Engineer: What is the target?

Analyst: It is a protein from Planococcaceae in the protein-tyrosine phosphatase family, and the sequence may cover just one domain. All structures and binding effects here come from computation; none is measured.

Engineer: The binder is a 79-residue minibinder, and these are the sequences.

Target: MGYDELVKGRIYLGGAADAQEVVDNENIDIVYDVRVNSVQDAEVPACPIVHAAIVERHLADSIEAGATSIKEAYESGRNIFIHCGSGNGRASVMATAVLLELGLANDLESAEQMVKEVRQSANIRPNMHEALEKLYK

Starting binder: MKGVRAEIVKRLGPDRYIVRVTFFPEGAPTPFPPIHFPVFMEEPGSDEELLAQVLRERRREIEEQLRRLSEAERRRLRR

Predicted structure:
Amino acid sequence: MGYDELVKGRIYLGGAADAQEVVDNENIDIVYDVRVNSVQDAEVPACPIVHAAIVERHLADSIEAGATSIKEAYESGRNIFIHCGSGNGRASVMATAVLLELGLANDLESAEQMVKEVRQSANIRPNMHEALEKLYK
Amino acid sequence: MKGVRAEIVKRLGPDRYIVRVTFFPEGAPTPFPPIHFPVFMEEPGSDEELLAQVLRERRREIEEQLRRLSEAERRRLRR
């Protein structure tokens, strides 16, 4: 399992197991963990980790909050890693939202395609896709 | 709470808000990028009461985040 580059030099996504490798090999300034329950005693890479959980009972609200946080970090010049457990679900959802918040994709379908192109294992489930539609359509 | 500032940045409904927390880590020359999180609170009262309750209820999480950010900044500055 590995990480993928979504925005060249700026935004990466992957699974929890990829965090040390991406921080070691790329210029990552901040990590966003979008899991509901993060591992409290996980080794800290050499950069800040922010818990921006995508919460099942509040999918649209939590996606919007996390994407806004990542947008502000990106605009401040920070390079970002977004992860969940496997990197295929919540991380892909958040990456899609971030592309839209930054204006790097013009619509939801284009944003989803951009994520799928760099991470072919991405799998956005219907309930989360519905949440993205509420936010961006 | 020392080292953070909170504000309501969006009202999504009568009991749903987005709150922005700006962290001022010890030793950092500038604040870290703010963290936004959803807040669900029936009858929140005034904005000040809402924010005070958020900081109180999430105190452990916010203090831990501030500590992690402060440690990371100290390591970065030593590099």

Where do they meet?

Analyst: The site spans a target helix carrying Asp61, Glu64, Ala65, Thr68, Ser69 and Glu72, and a neighboring stretch from Pro48 to His51. The binder lays its sheet against that helix, with Lys10, Arg16 and Arg20 forming salt bridges to the target's Glu64, Asp61 and Glu72, respectively. The binder's own helix reaches the target's Pro48 and Ile49.

Engineer: What does K10N do?

Analyst: It is predicted to be severely damaging. Lys10, on the binder's first strand, lies against the target's Glu64 and pairs with its charge. Asparagine is shorter and neutral, so losing that salt bridge is a likely cause. The model cannot place this design with confidence.

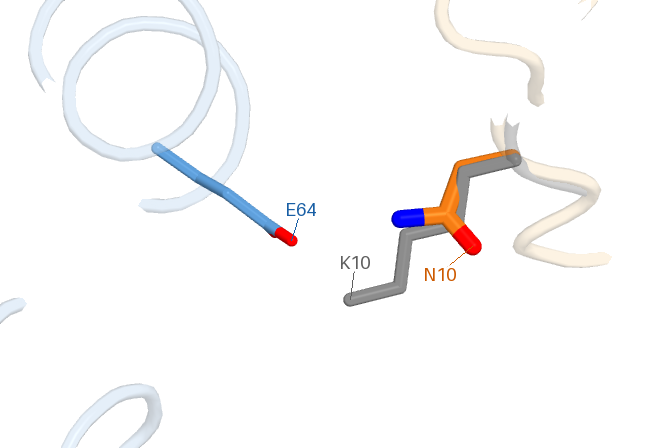
K10N, overlaid on the earlier pose, beside target Glu64, with the old side chain gray, the new one orange and target residues blue. In every panel, a dashed line is a polar contact in that particular model; only those that persist from model to model count as bonds in the text.

Engineer: And P38Y?

Analyst: That design is far less likely to bind, by the model. Pro38, on the binder's third strand, nestles against the target's Asp61 and Ser62. No reliable placement emerges with tyrosine, whose large ring probably cannot fit so close to the helix.

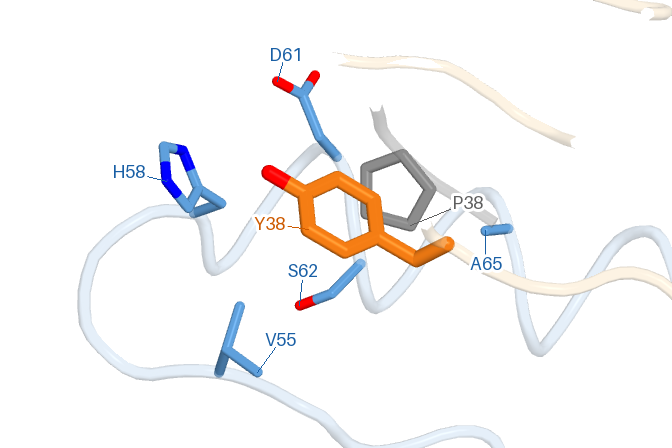
P38Y with target His58, Asp61, Ser62 and Ala65.

Engineer: What about F32Y+H36L+A72F?

Analyst: The set is predicted to destabilize the complex badly, leaving its arrangement uncertain. In the starting binder, loop residue Phe32 and helix residue Ala72 touch the target's Pro48. His36, on the third strand, rests on the target's Ala65, Thr68 and Glu72, with a backbone hydrogen bond to Ser69. Added bulk or the loss of histidine's polar ring could be responsible.

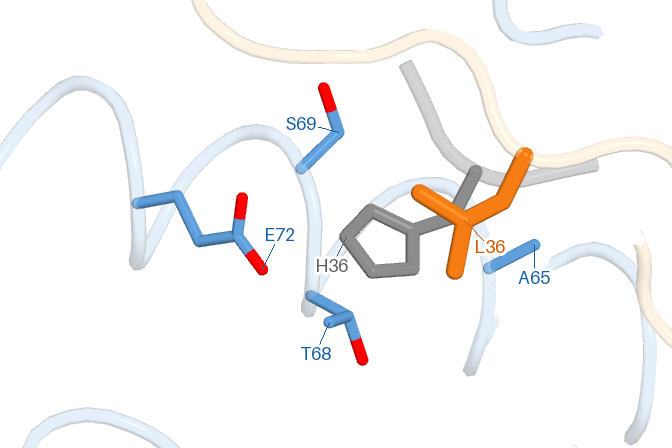
H36L with target Ala65, Thr68, Ser69 and Glu72.

Engineer: How does R79V fare?

Analyst: It is predicted to be tolerated, with about the same result as the start. Neither arginine nor valine keeps a lasting hold on the target from the binder's last position. The edit is not kept.

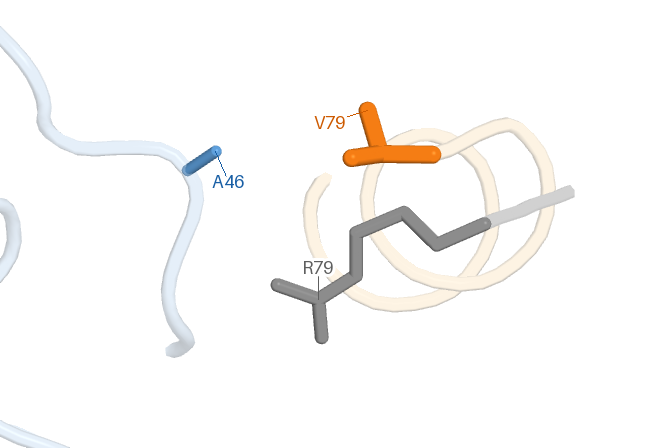
R79V near target Ala46.

Engineer: What happens with E43D?

Analyst: It is predicted to be advantageous, giving a new best design so far. This binder loop residue stays acidic and off the interface. Elsewhere, the binder's Ile18 gains contact with target Ala65, its Gln65 with target Val50, and its Arg76 forms a salt bridge with target Asp29. The shorter side chain may act indirectly, through the loop's shape.

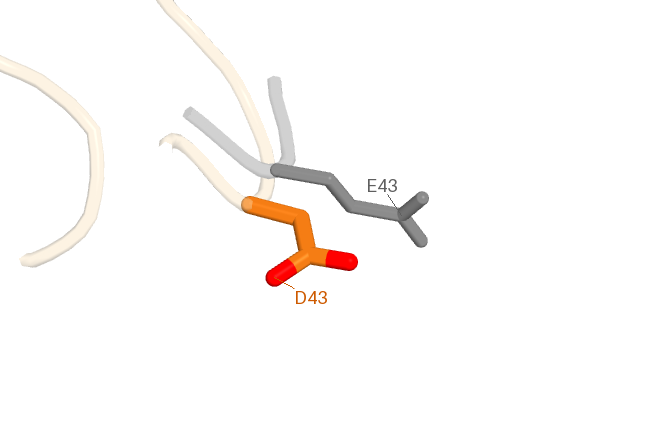
E43D, with no target residue close enough to draw.

Engineer: With Asp43 in place, what does I18T+F32W+Q65E do?

Analyst: It is far inferior by the score, and no dependable complex emerges. The binder's Ile18, on the second strand, covers target Glu64 and Ala65, while Phe32 meets target Ile30, Pro48 and Arg78. Binder Gln65 touches target Val50 and hydrogen-bonds to the backbone of Ile49. Threonine offers less nonpolar surface, tryptophan needs more room, and glutamate cannot donate a hydrogen bond. Any of these might matter.

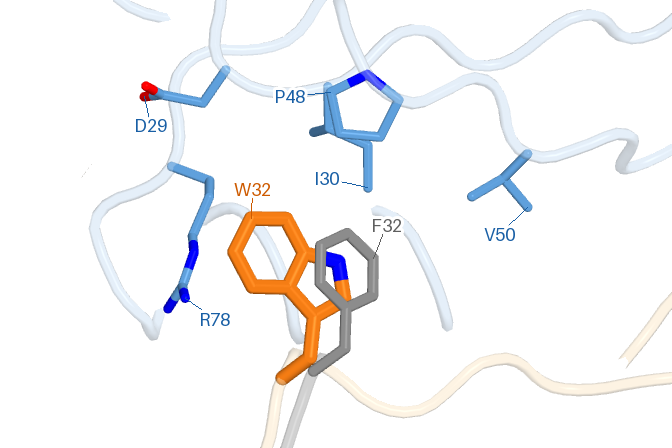
F32W with target Ile30, Pro48, Val50 and Arg78.

Engineer: And A72D+R75I, in the binder's helix?

Analyst: The pair is less likely to bind, by the model. Binder Ala72 sits against target Pro48, whereas aspartate only grazes Cys47 to Ile49. Arg75's faint contact with target Pro45 to Cys47 disappears with isoleucine. The binder moves, and its Phe32 leaves target Ile30 and Pro48. A charge beside the nonpolar proline may be unwelcome, though neither edit is tested alone.

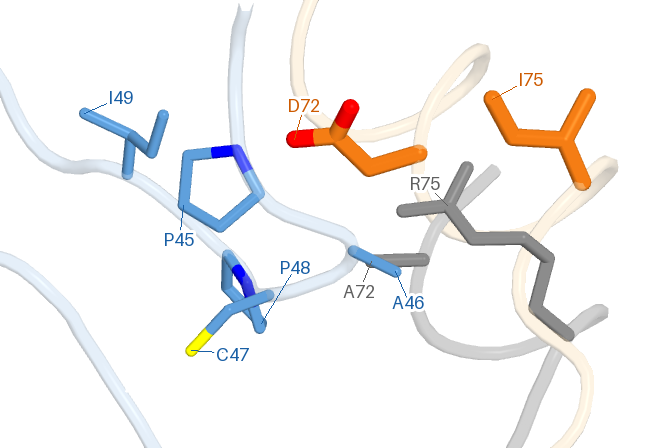
A72D+R75I beside the target stretch from Pro45 to Ile49.

Engineer: What comes of I18A+F40M?

Analyst: It is predicted to be very damaging, with no trustworthy docking. Alanine removes most of the binder side chain covering target Glu64 and Ala65. Methionine replaces the third-strand ring that lies against target His58 and Asp61. Together they probably thin the nonpolar contact along the helix.

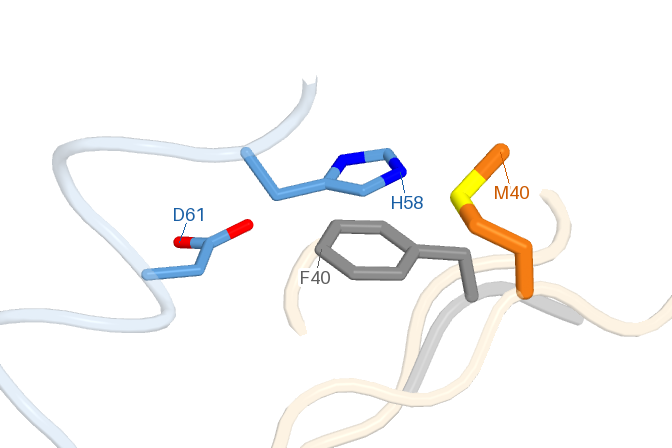
F40M with target His58 and Asp61.

Engineer: What about I18M+F40L+L69G?

Analyst: This design is predicted to destabilize the complex greatly. The binder's Met18 keeps target Ala65 but loses Glu64, and Leu40 loses phenylalanine's hold on target His58 and Asp61. Binder Gly69 hardly reaches target Pro48, which leucine covers, and glycine also tends to weaken helices. The binder settles differently, and new contacts with target Asp29 and Arg78 apparently do not compensate.

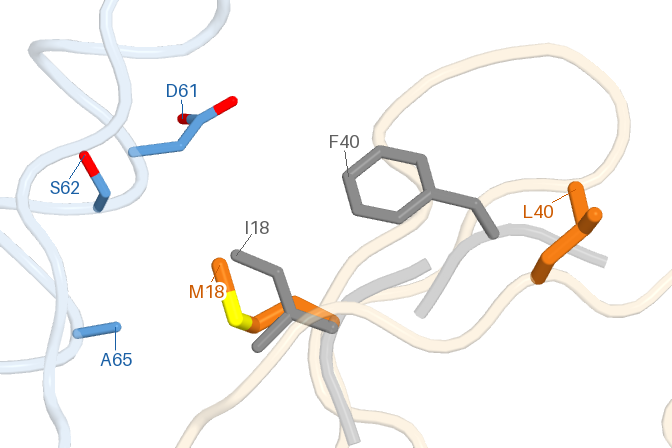
I18M+F40L, with the old binder overlaid on the new pose, near target Asp61, Ser62 and Ala65.

Engineer: How does L12M+R16Q+H36N fare?

Analyst: It is much less likely to bind, by the model, which finds no convincing placement. In the best design so far, Leu12 touches target Asp61 and Arg16 forms a salt bridge with it, which glutamine cannot make. Binder His36 hydrogen-bonds to target Ser69 and Glu72, and asparagine may not reproduce its reach or flat surface. The individual costs cannot be separated.

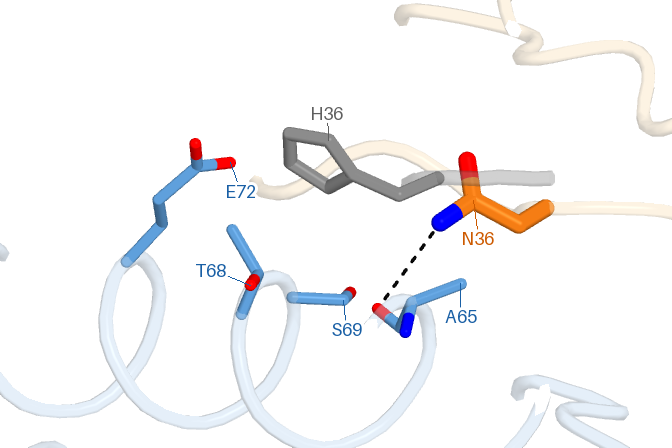
H36N with target Ala65, Thr68, Ser69 and Glu72.

Engineer: And F32M+L69K?

Analyst: By the score, it is far inferior. Binder Met32 gives up phenylalanine's contacts with target Ile30, Pro48 and Arg78. Binder Lys69 leaves target Pro48 and merely brushes Ile49 and Val50. The binder slides, its Lys10 gaining target Thr68 and Glu101 while its Ile35 loses target Val50. Poorer coverage of this nonpolar patch is a plausible cause.

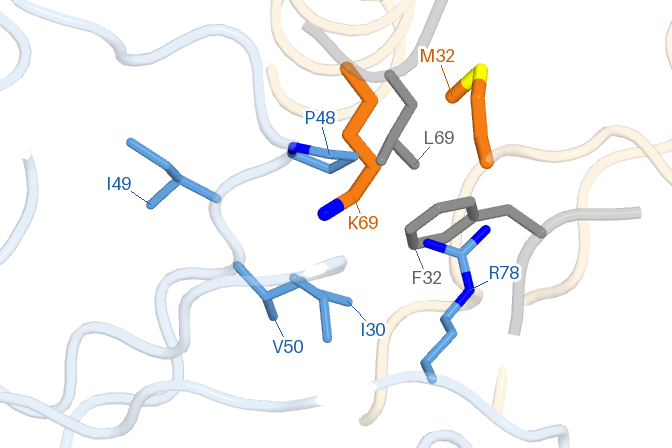
F32M+L69K with target Ile30, Pro48, Ile49, Val50 and Arg78.

Engineer: What does F32Q+I35N+H36G do?

Analyst: Heavy damage is predicted, and the binder's position becomes uncertain. Polar amides replace the binder's nonpolar groups facing target Pro48 and Val50. Glycine removes the histidine ring that bonds to target Ser69 and Glu72, and may loosen the strand. No single edit can be blamed.

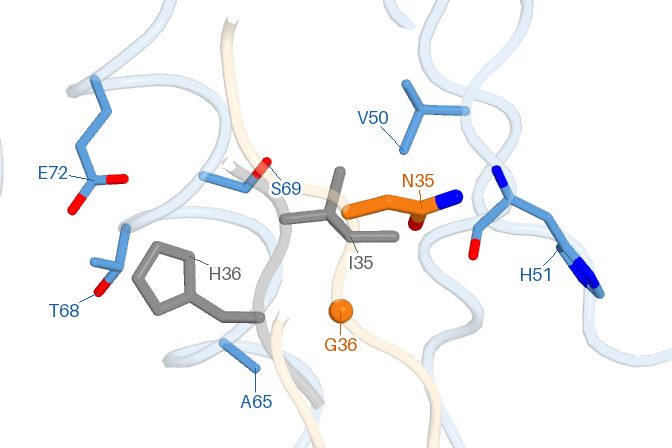
I35N+H36G with target Val50, Ala65, Thr68, Ser69 and Glu72.

Engineer: What about F37L?

Analyst: It is predicted to stabilize the complex, and joins E43D in the best design so far. Either side chain at this third-strand position only skims target Ala65, but the binder repositions. Its Lys10 gains a hydrogen bond to target Thr68 and a salt bridge to Glu101. Its Leu12 loses target Asp61, and its Phe32 loses target Ile30 and Pro48. The smaller residue may let the sheet settle differently.

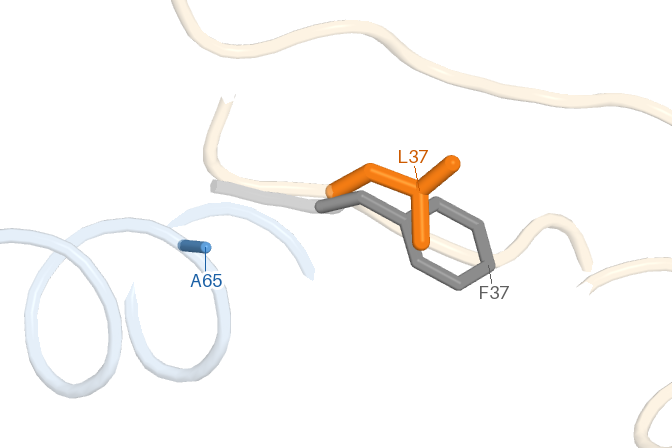
F37L beside target Ala65.

Engineer: What happens with R5K+T30E+R79Q?

Analyst: The design is superior by the score, so all three edits carry forward. Binder positions 5, in the first strand, and 30, in a loop, have no persistent target contact before or after. Gln79 touches target Ala46 more lightly than arginine now does. Binder Gln65 regains its hydrogen bond to the target's Ile49 backbone, and Leu69 returns to target Pro48. Those gains may help, but which edit produces them is unclear.

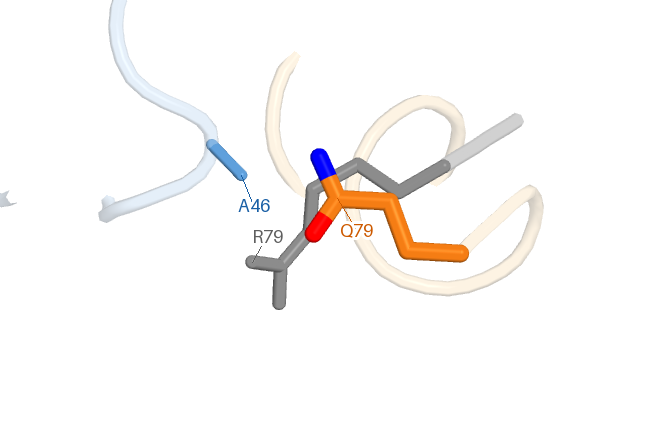
R79Q near target Ala46.

Engineer: And R74E?

Analyst: The charge reversal is predicted to be tolerated, with no real change, and is not adopted. Neither residue engages the target from this spot on the binder's helix. Binder Lys10 loses its salt bridge to target Glu101, which suggests that bridge is dispensable.

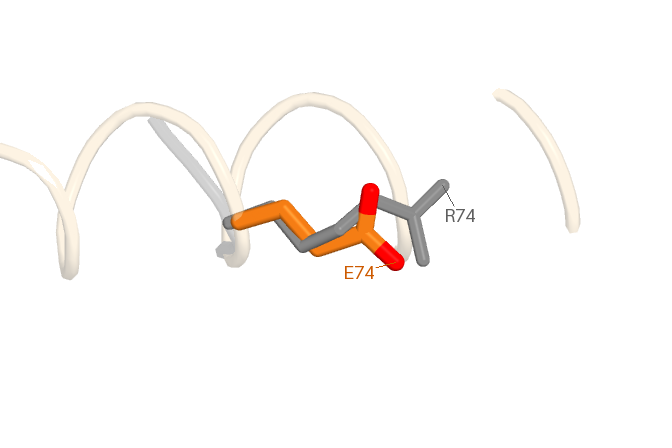
R74E, with no target residue within drawing range.

Engineer: How does F32L fare?

Analyst: It is about as likely to bind, by the model, so phenylalanine stays. Binder Phe32 has by now come away from the target, and leucine stays away too, which may explain the indifference. Binder Gln65 trades its hydrogen bond to target Ile49 for contact with His51.

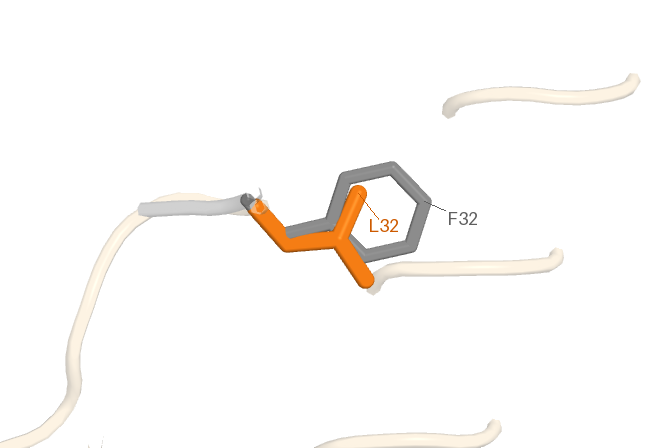
F32L, with no target residue near enough to show.

Engineer: What does Y17W+L66F do?

Analyst: The pair is predicted to be advantageous, and both edits enter the best design so far. Neither position, in the binder's second strand and helix, holds the target before or after. Binder Pro33 gains contact with target Arg78, while the binder's bonds to target Gln40 and Glu101 disappear. The contacts do not explain the improvement; larger rings might fill out the binder's own fold.

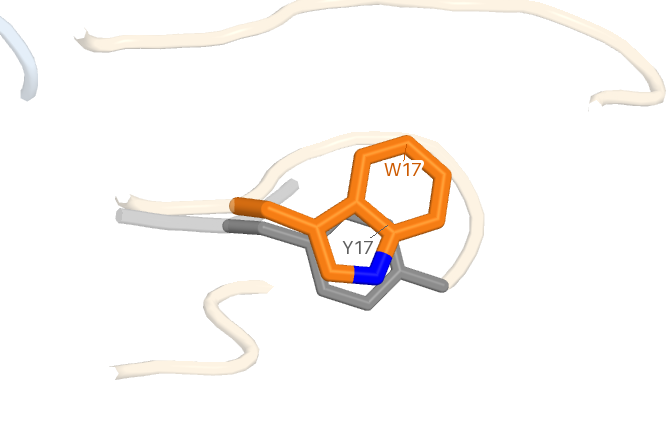
Y17W, with no target residue close enough to draw.

Engineer: What about K10Q+Q65I+R76I?

Analyst: It is predicted to destabilize the complex severely. Binder Lys10 bonds to target Glu64 and Thr68, whereas glutamine just grazes Thr68 and Glu72. Binder Gln65 hydrogen-bonds to the target backbone at Ile49 and His51; isoleucine cannot, and lies against Pro48 instead. Ile76 loses arginine's slight touch on target Ala46. The binder docks in a different way, plausibly because two polar anchors are gone.

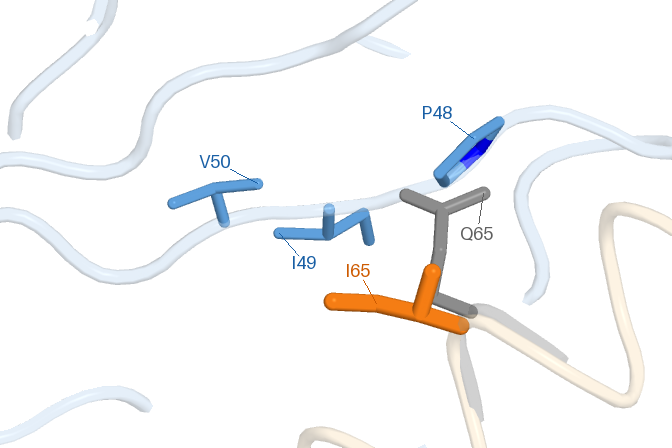
Q65I, with the old binder overlaid on the new pose, beside target Pro48, Ile49 and Val50.

Engineer: And K10H+R20H+R68S?

Analyst: That design is far less likely to bind, by the model, and cannot be placed reliably. Histidine is shorter and mostly neutral, so it probably replaces neither of the binder's salt bridges, from Lys10 to target Glu64 and from Arg20 to target Glu72. Serine is probably too short to keep binder Arg68's hydrogen bonds to target Ser38.

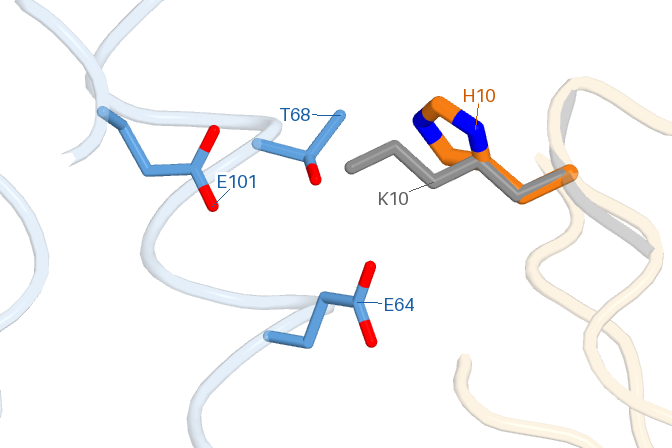
K10H, overlaid on the earlier pose, with target Glu64, Thr68 and Glu101.

Engineer: Which design is best overall?

Analyst: The one carrying R5K+Y17W+T30E+F37L+E43D+L66F+R79Q. It is far more likely to bind than the start, by the model, and its interface is confidently predicted.

Final binder: MKGVKAEIVKRLGPDRWIVRVTFFPEGAPEPFPPIHLPVFMEDPGSDEELLAQVLRERRREIEEQFRRLSEAERRRLRQ

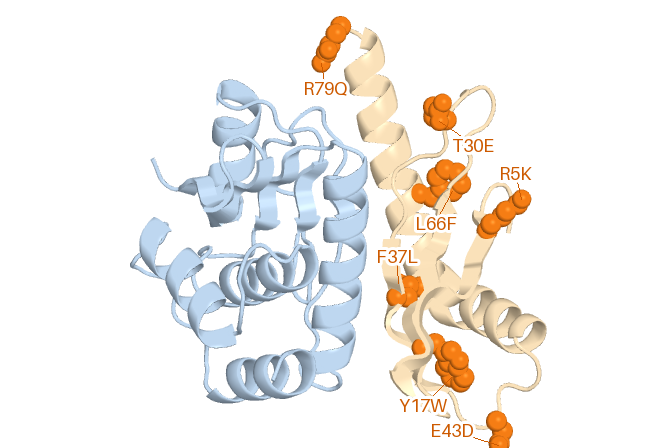
The whole final complex, with the target pale blue, the binder pale orange and side chains that differ from the start as orange spheres.

Engineer: What does this target want from a binder?

Analyst: The predictions favor long, positive side chains facing its acidic helix: binder Lys10 for target Glu64, Arg16 for Asp61 and Arg20 for Glu72. Between them, they favor a compact Pro38 and the polar ring of His36, which bonds to target Ser69 and Glu72. Nonpolar Leu12, Ile18 and Phe40 complete that face of the binder.

Along the target's Pro48 and Val50, they favor nonpolar binder residues at Pro33, Ile35 and Leu69, with Gln65 hydrogen-bonding to the target backbone. The binder's Arg68 and Arg75 reach target Ser38 and Val44. Only Lys10 and Pro38 among these are tested by single edits, so the other preferences are less certain.

The predictions argue against short neutral residues at binder position 10, bulk at 38 and, more tentatively, charge or lost coverage beside target Pro48. Every predicted gain comes from editing positions with little or no target contact, so the favored approach is to preserve the main contacts and adjust the binder around them.